# Mutations in a minibinder against a Kelch-like protein

An isoleucine on one strand of the target, a Kelch-like protein from Megamimivirinae, meets the starting binder in two ways: it rests against a helix and lends its backbone to a hydrogen bond with a loop.

Target sequence: MSQFDATKLLKNYQTKKINFEPYLKCSKLKKYKHISKKNFDKLQPNKTYIKYIKNEDLYQDKNYDKHIRCGGILINGGYFIHDKFYASDNTDKWTHLLLKFVPFPTIIETENGIDEINEYENHIFTIKISNYHLFYRFFNKN

Starting binder, 63 residues forming two helices joined by a loop: MTEEELVDQYFEQFQETLRAKGLYQDPDNPEGSLSEAEIAEVTRLWAEAVARARAALREWRAQ

Predicted complex (target, then binder):
Amino acid sequence: MSQFDATKLLKNYQTKKINFEPYLKCSKLKKYKHISKKNFDKLQPNKTYIKYIKNEDLYQDKNYDKHIRCGGILINGGYFIHDKFYASDNTDKWTHLLLKFVPFPTIIETENGIDEINEYENHIFTIKISNYHLFYRFFNKN
Amino acid sequence: MTEEELVDQYFEQFQETLRAKGLYQDPDNPEGSLSEAEIAEVTRLWAEAVARARAALREWRAQ
Repeated sequence: MSQFDATKLLKNYQTKKINFEPYLKCSKLKKYKHISKKNFDKLQPNKTYIKYIKNEDLYQDKNYDKHIRCGGILINGGYFIHDKFYASDNTDKWTHLLLKFVPFPTIIETENGIDEINEYENHIFTIKISNYHLFYRFFNKN
Repeated sequence: MTEEELVDQYFEQFQETLRAKGLYQDPDNPEGSLSEAEIAEVTRLWAEAVARARAALREWRAQ
């Protein structure tokens, strides 16, 4: 395979990327978009919800919703590699994200009906971007 | 040593600092709730780790 063929093959391989539609149809990802290299720089700290799927969980079974991790609010991205995967040459790119979990009321169905349980746990943690498939949604202004 | 390995060392040090302070949370199984002050401390330590990694990269690239 020539060097030109290898470059074209890599582009074609990348364009045959994973179909995320089964995941995007899940209620957990309502109004979410998949994060690709083309839209990574659009993420806005403190204005973006992040959810993710671990690389090893992708398409391991058909319980798509089970594999969508709650994630949190993007606090910041961090780390820089001299990298040419972005639209501009030699720009830094993020390798890790700092996320803050946003607690939500837990809704539990019981034999007596639907109960709402409010468990407020504040978590902050780091993920290495390369280990995940990421999805984002911006805050609503409401 | 690669640039990625160099930076990973700084994030590993950051995580070890969080563990020593009782502030580390596993993204797959977070335990316990952190106060607003603890959240702010983690955020501050993150910013320091990023700054150190950037400075180290600039020096490494200048050699």

All structures and outcomes here are computed, and none has been confirmed by experiment. Each variant mutates the reference, meaning the best binder so far, and is compared with it.

1. Binder W46, in helix 2, lies against target G77, G78, H96, L97, L98 and T126. Would dropping W46->F from the panel mean missing a better binder? Yes, it is predicted to bind better and becomes the reference. F46 trades target T126 for N76, and binder T43 reaches target L98. The smaller ring may sit more snugly on this glycine-lined surface.

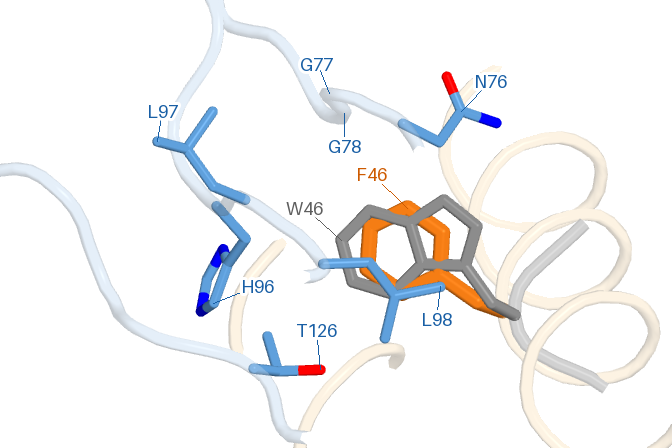
W46->F, with the old side chain gray, the new one orange, and target residues including G77, H96 and L98 blue. These views use one predicted model apiece and draw its polar contacts as dashes; the description keeps to bonds found in a majority of the models.

2. Binder I39, in helix 2, touches target N122 and I124. What does I39->V do to the interaction? Nothing notable in the prediction, so I39 stays. Valine touches target K100 and I124, while binder E36 hydrogen-bonds to target N122. A shorter branched side chain apparently covers I124 adequately.

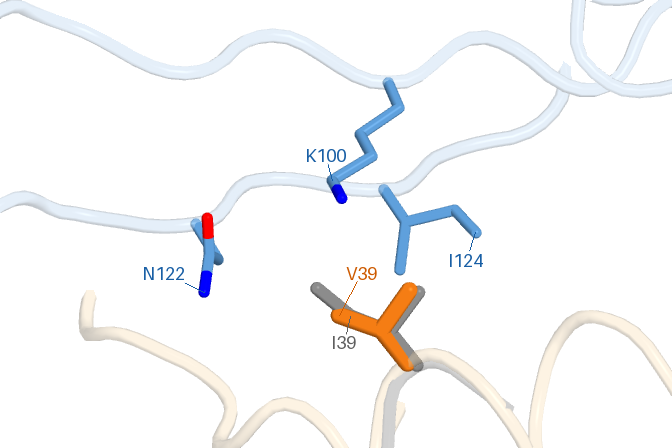
I39->V beside target K100, N122 and I124.

3. Binder F11, in helix 1, rests on target G78 and H96. Could you assess whether F11->P makes a better or a worse binder? A far worse one, by prediction. The variant cannot be placed reliably on the target. Proline removes the aromatic surface and probably also disturbs the helix.

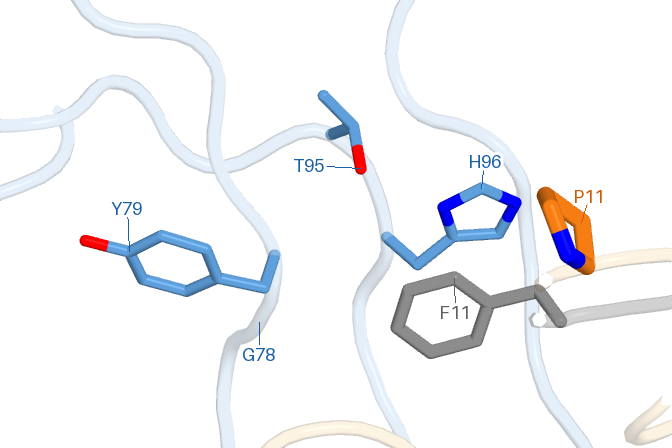
F11->P laid onto the reference pose, near target G78, Y79 and H96.

4. Binder R61, late in helix 2, grazes target I81 and H82. Is R61->L predicted to be the better binder? No, it is comparable, and the reference stands. The L61 backbone hydrogen-bonds to target K84, and binder D28 gains a salt bridge with target R69, yet these contacts bring no evident advantage.

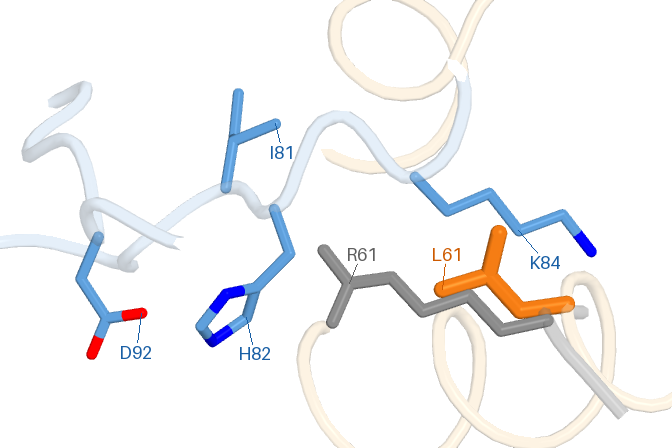
R61->L with target I81, H82 and K84.

5. Binder L34, in the loop, shares a backbone-to-backbone hydrogen bond with target N122. What is the net effect of L34->F? A net loss in predicted binding. F34 keeps that bond, adds backbone bonding to N122 and touches target I124, while binder D28 pairs with target R69. These contacts do not explain the loss.

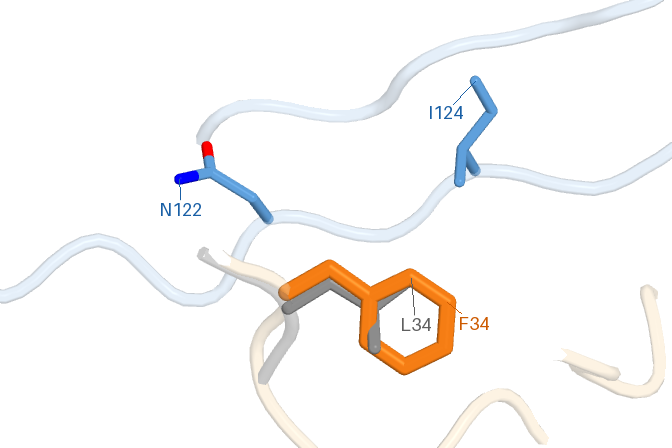
L34->F next to target N122 and I124.

6. Binder V42, in helix 2, leans on target I124. If I skip V42->K, do I miss a better binder? No, skip it; modelled binding declines steeply, and no dependable arrangement emerges. A long, charged side chain is probably ill suited to this hydrophobic contact.

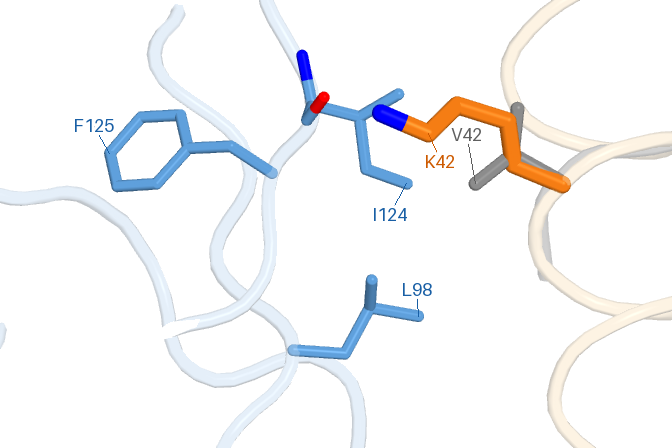
V42->K overlaid on the reference pose, with target L98, I124 and F125.

7. In the binder loop, Q25 touches target H123 and hydrogen-bonds to it and to the I124 backbone, while P27 lies on target F125 and I127. What do Q25->N and P27->L together do to the interaction? They greatly loosen the predicted interaction, leaving the binder's placement uncertain. The shorter amide may miss its partners, or the loop may need proline's rigidity; the effects cannot be separated.

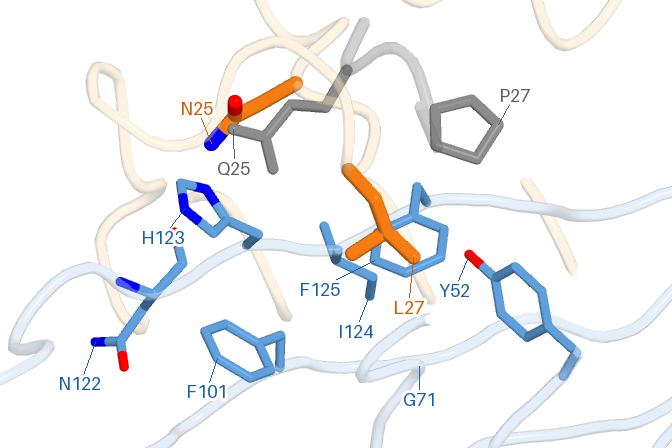
Q25->N and P27->L laid onto the reference pose, near target H123, I124 and F125.

8. Binder F14, in helix 1, only brushes target T126. Would you judge F14->Y a better or a worse binder? A better one in the prediction, and it becomes the reference. Y14 presses against T126 and hydrogen-bonds to it, and binder F46 now reaches T126 too. The added hydroxyl likely gives the threonine a polar partner that phenylalanine cannot supply.

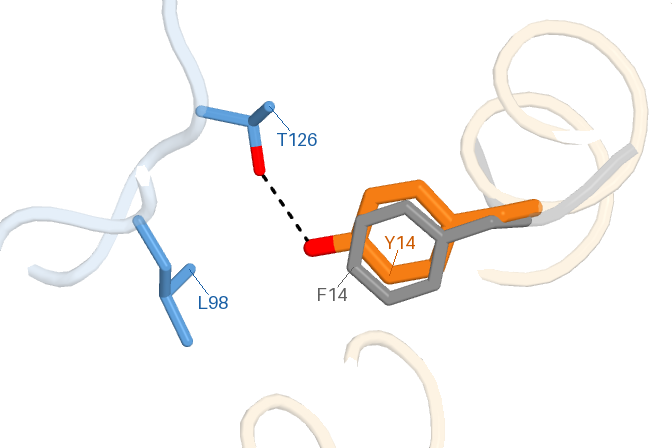
F14->Y with target L98 and T126.

9. Binder F46 now covers target N76 to G78, H96 to L98, and T126. Is F46->D predicted to be the better binder? No, far worse, with no trustworthy model of the complex. Aspartate presumably forfeits the ring's broad packing and puts a charge where little water can reach it.

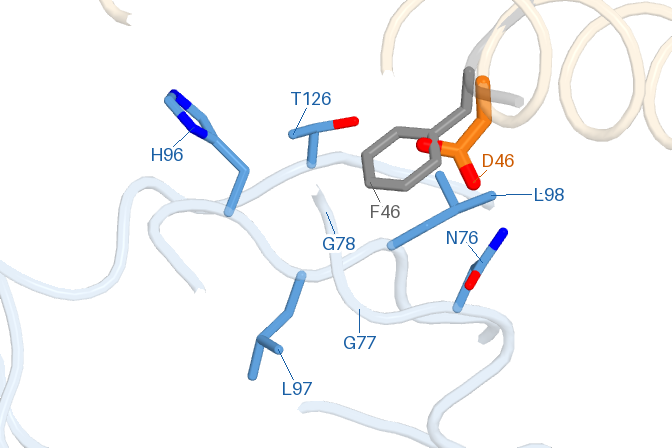
F46->D overlaid on the reference pose, among target G77, H96, L98 and T126.

10. Binder L34 still holds target N122 through its backbone. What is the net effect of L34->S? None on predicted binding, so L34 stays. Serine keeps the backbone bond, although binder Q25 loses its hydrogen bonds to target H123 and I124. The position seems to work through its main chain, accepting a small side chain more readily than a bulky ring.

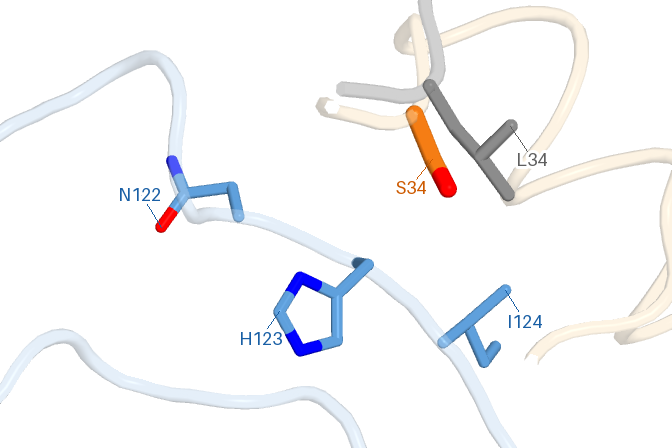
L34->S beside target N122, H123 and I124.

11. Binder V50, in helix 2, makes slight contact with target G77 and G78. Would leaving out V50->D cost me a better binder? No, leave it out; predicted binding declines. D50 touches target G78 and hydrogen-bonds to the Y79 backbone, but this may not repay the cost of stripping water from a carboxylate.

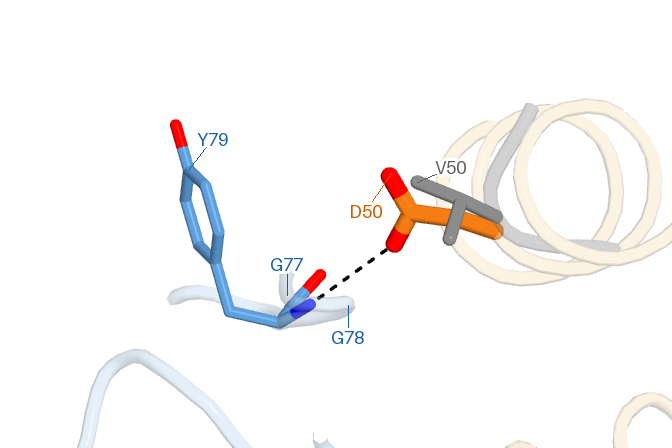
V50->D with target G77, G78 and Y79.

12. Binder F11 sits against target G78 and H96, and binder V42 against target I124. What do F11->Q and V42->W jointly do to the interaction? They loosen it severely in the model, which finds no convincing fit. Loss of the ring at 11, crowding at 42, or both could be responsible.

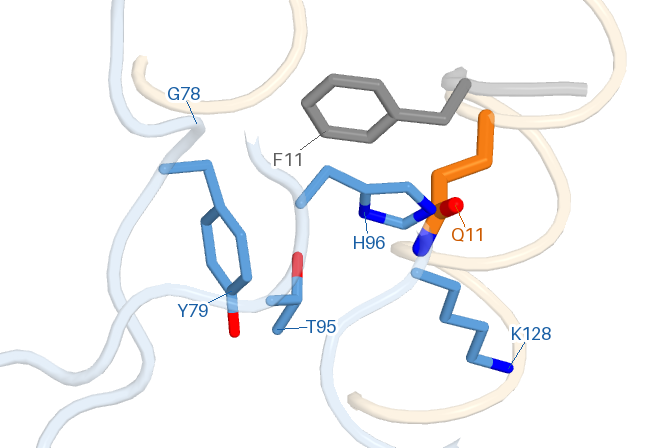
F11->Q laid onto the reference pose, near target G78, H96 and K128.

13. Could you assess whether F11->S alone, replacing the binder ring that meets target G78 and H96, gives a better or a worse binder? A much worse one is predicted, again without a reliable placement. Since serine distorts a helix less than proline does, the missing ring is the likely common cause.

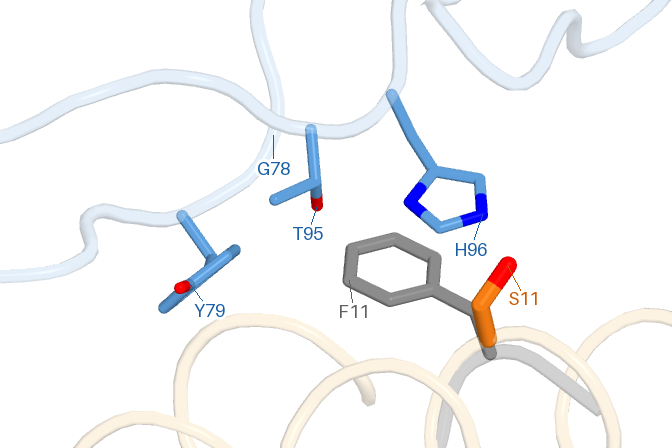
F11->S overlaid on the reference pose, with target G78, Y79 and H96.

14. Binder S33, in the loop, touches target E121 and hydrogen-bonds to the N122 backbone. Is S33->V predicted to be the better binder? No, it is comparable and is not kept. Valine retains only the E121 contact; binder L34 also loses its bond to N122, and binder D28 its packing against target K54. This stretch of loop appears forgiving.

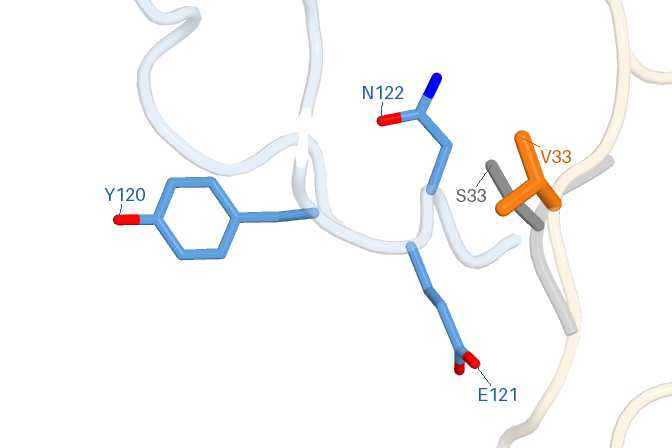
S33->V next to target Y120, E121 and N122.

15. Binder L57, in helix 2, rests on target Y79. What net change comes from L57->K? None in computed binding, so L57 remains. Lysine instead hydrogen-bonds to the target T91 backbone and forms a salt bridge with D92, while binder D28 loses a backbone bond to target R69. The polar gains may simply offset the losses.

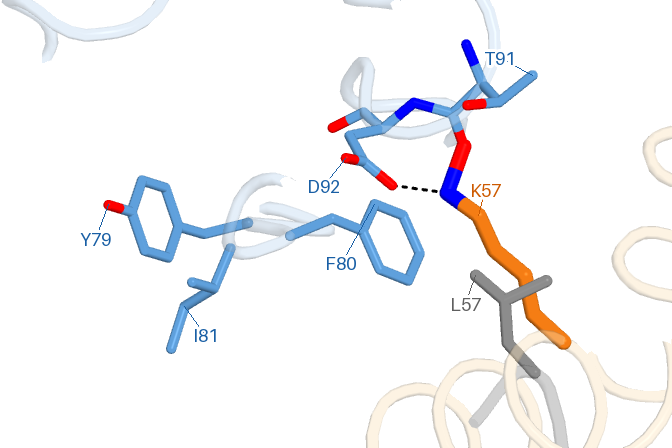
L57->K with target Y79, T91 and D92.

16. Binder P30, in the loop, touches target H123, while binder E36, in helix 2, has no lasting target partner. Would dropping the variant with P30->L and E36->D mean missing a better binder? Yes, it is predicted to bind better, and both mutations join the reference. L30 spans target F101, H123 and F125, and D36 hydrogen-bonds to target N122. Binder D28 gains a salt bridge with target R69 but loses its backbone bond there and its packing on K54; binder P27 loses a backbone bond to target Y52. Wider coverage of the aromatic patch and the new polar contacts may both help, but neither mutation is tested alone.

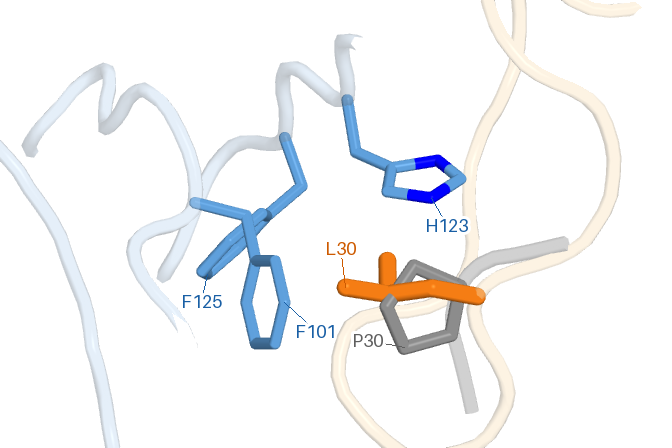
P30->L beside target F101, H123 and F125.

17. Binder R61 lies against target H82. What does R61->T do to the interaction? Nothing notable; the modelled interaction holds, and the reference is unchanged. T61 has no stable target contact. Binder F11, V50 and A53 pick up target F80, while binder R54 and L57 leave target Y79. This helix end probably contributes little.

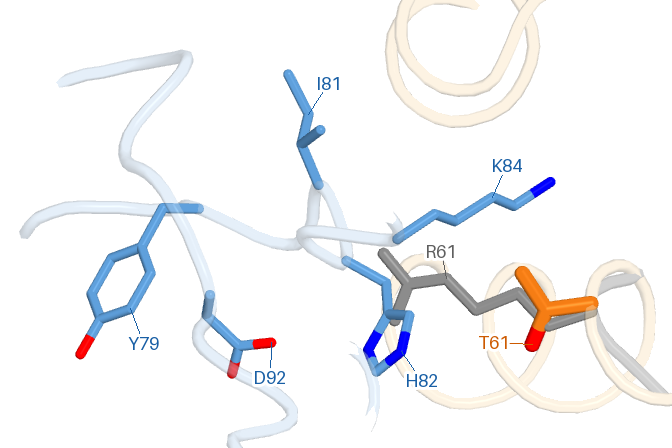
R61->T with target Y79, I81 and H82.

18. Binder Q25 touches target H123 and hydrogen-bonds to it and to the I124 backbone. Would you judge Q25->Y a better or a worse binder? A worse one, by prediction. Tyrosine still touches H123 but loses the hydrogen bonds, and binder L57 and R61 lose contact with target Y79 and H82, respectively. Glutamine's amide likely offers a bonding geometry that the ring cannot match.

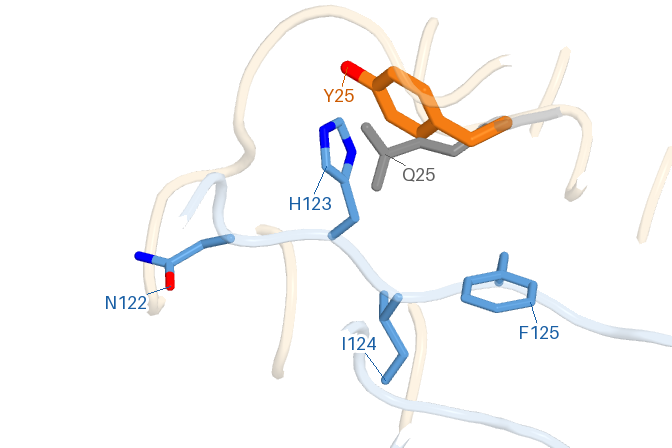
Q25->Y near target H123, I124 and F125.

The best design overall is variant 16, which carries F14->Y, P30->L, E36->D and W46->F. It is predicted to bind far better than the start, with a confidently modelled interface.

Final sequence: MTEEELVDQYFEQYQETLRAKGLYQDPDNLEGSLSDAEIAEVTRLFAEAVARARAALREWRAQ

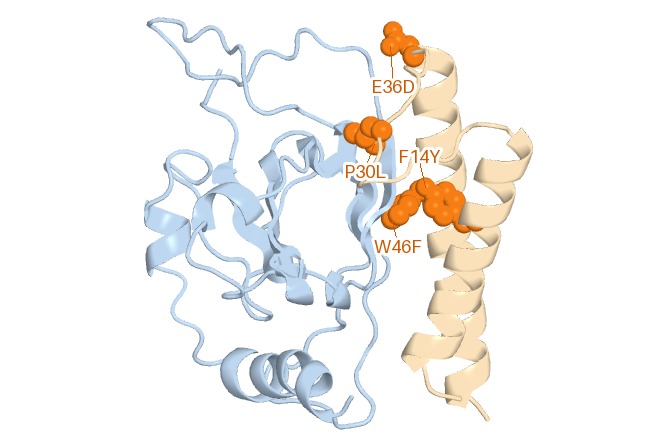
The final complex, with the target pale blue, the binder pale orange, and side chains that differ from the start as orange spheres.

For this target, the predictions favor an aromatic and hydrophobic core: binder F46 over the target surface from N76 to G78 and H96 to L98, where it outperforms tryptophan, and binder F11 against target Y79 and H96. Small nonpolar side chains suit binder positions 42 and 50, facing target I124 and G78, and tyrosine at binder position 14 supplies a hydrogen bond to target T126.

In the binder loop, they favor keeping Q25 bonded to target H123 and I124, with P27 on target F125 and I127, although P27 is never changed alone. Binder L30 on the aromatic patch and D36 beside target N122 are favored as a pair. Binder positions 33, 39, 57 and 61 tolerate the substitutions tried. The predictions argue against charge at binder positions 42, 46 and 50, loss of the ring at 11, and bulky aromatics at 25 and 34.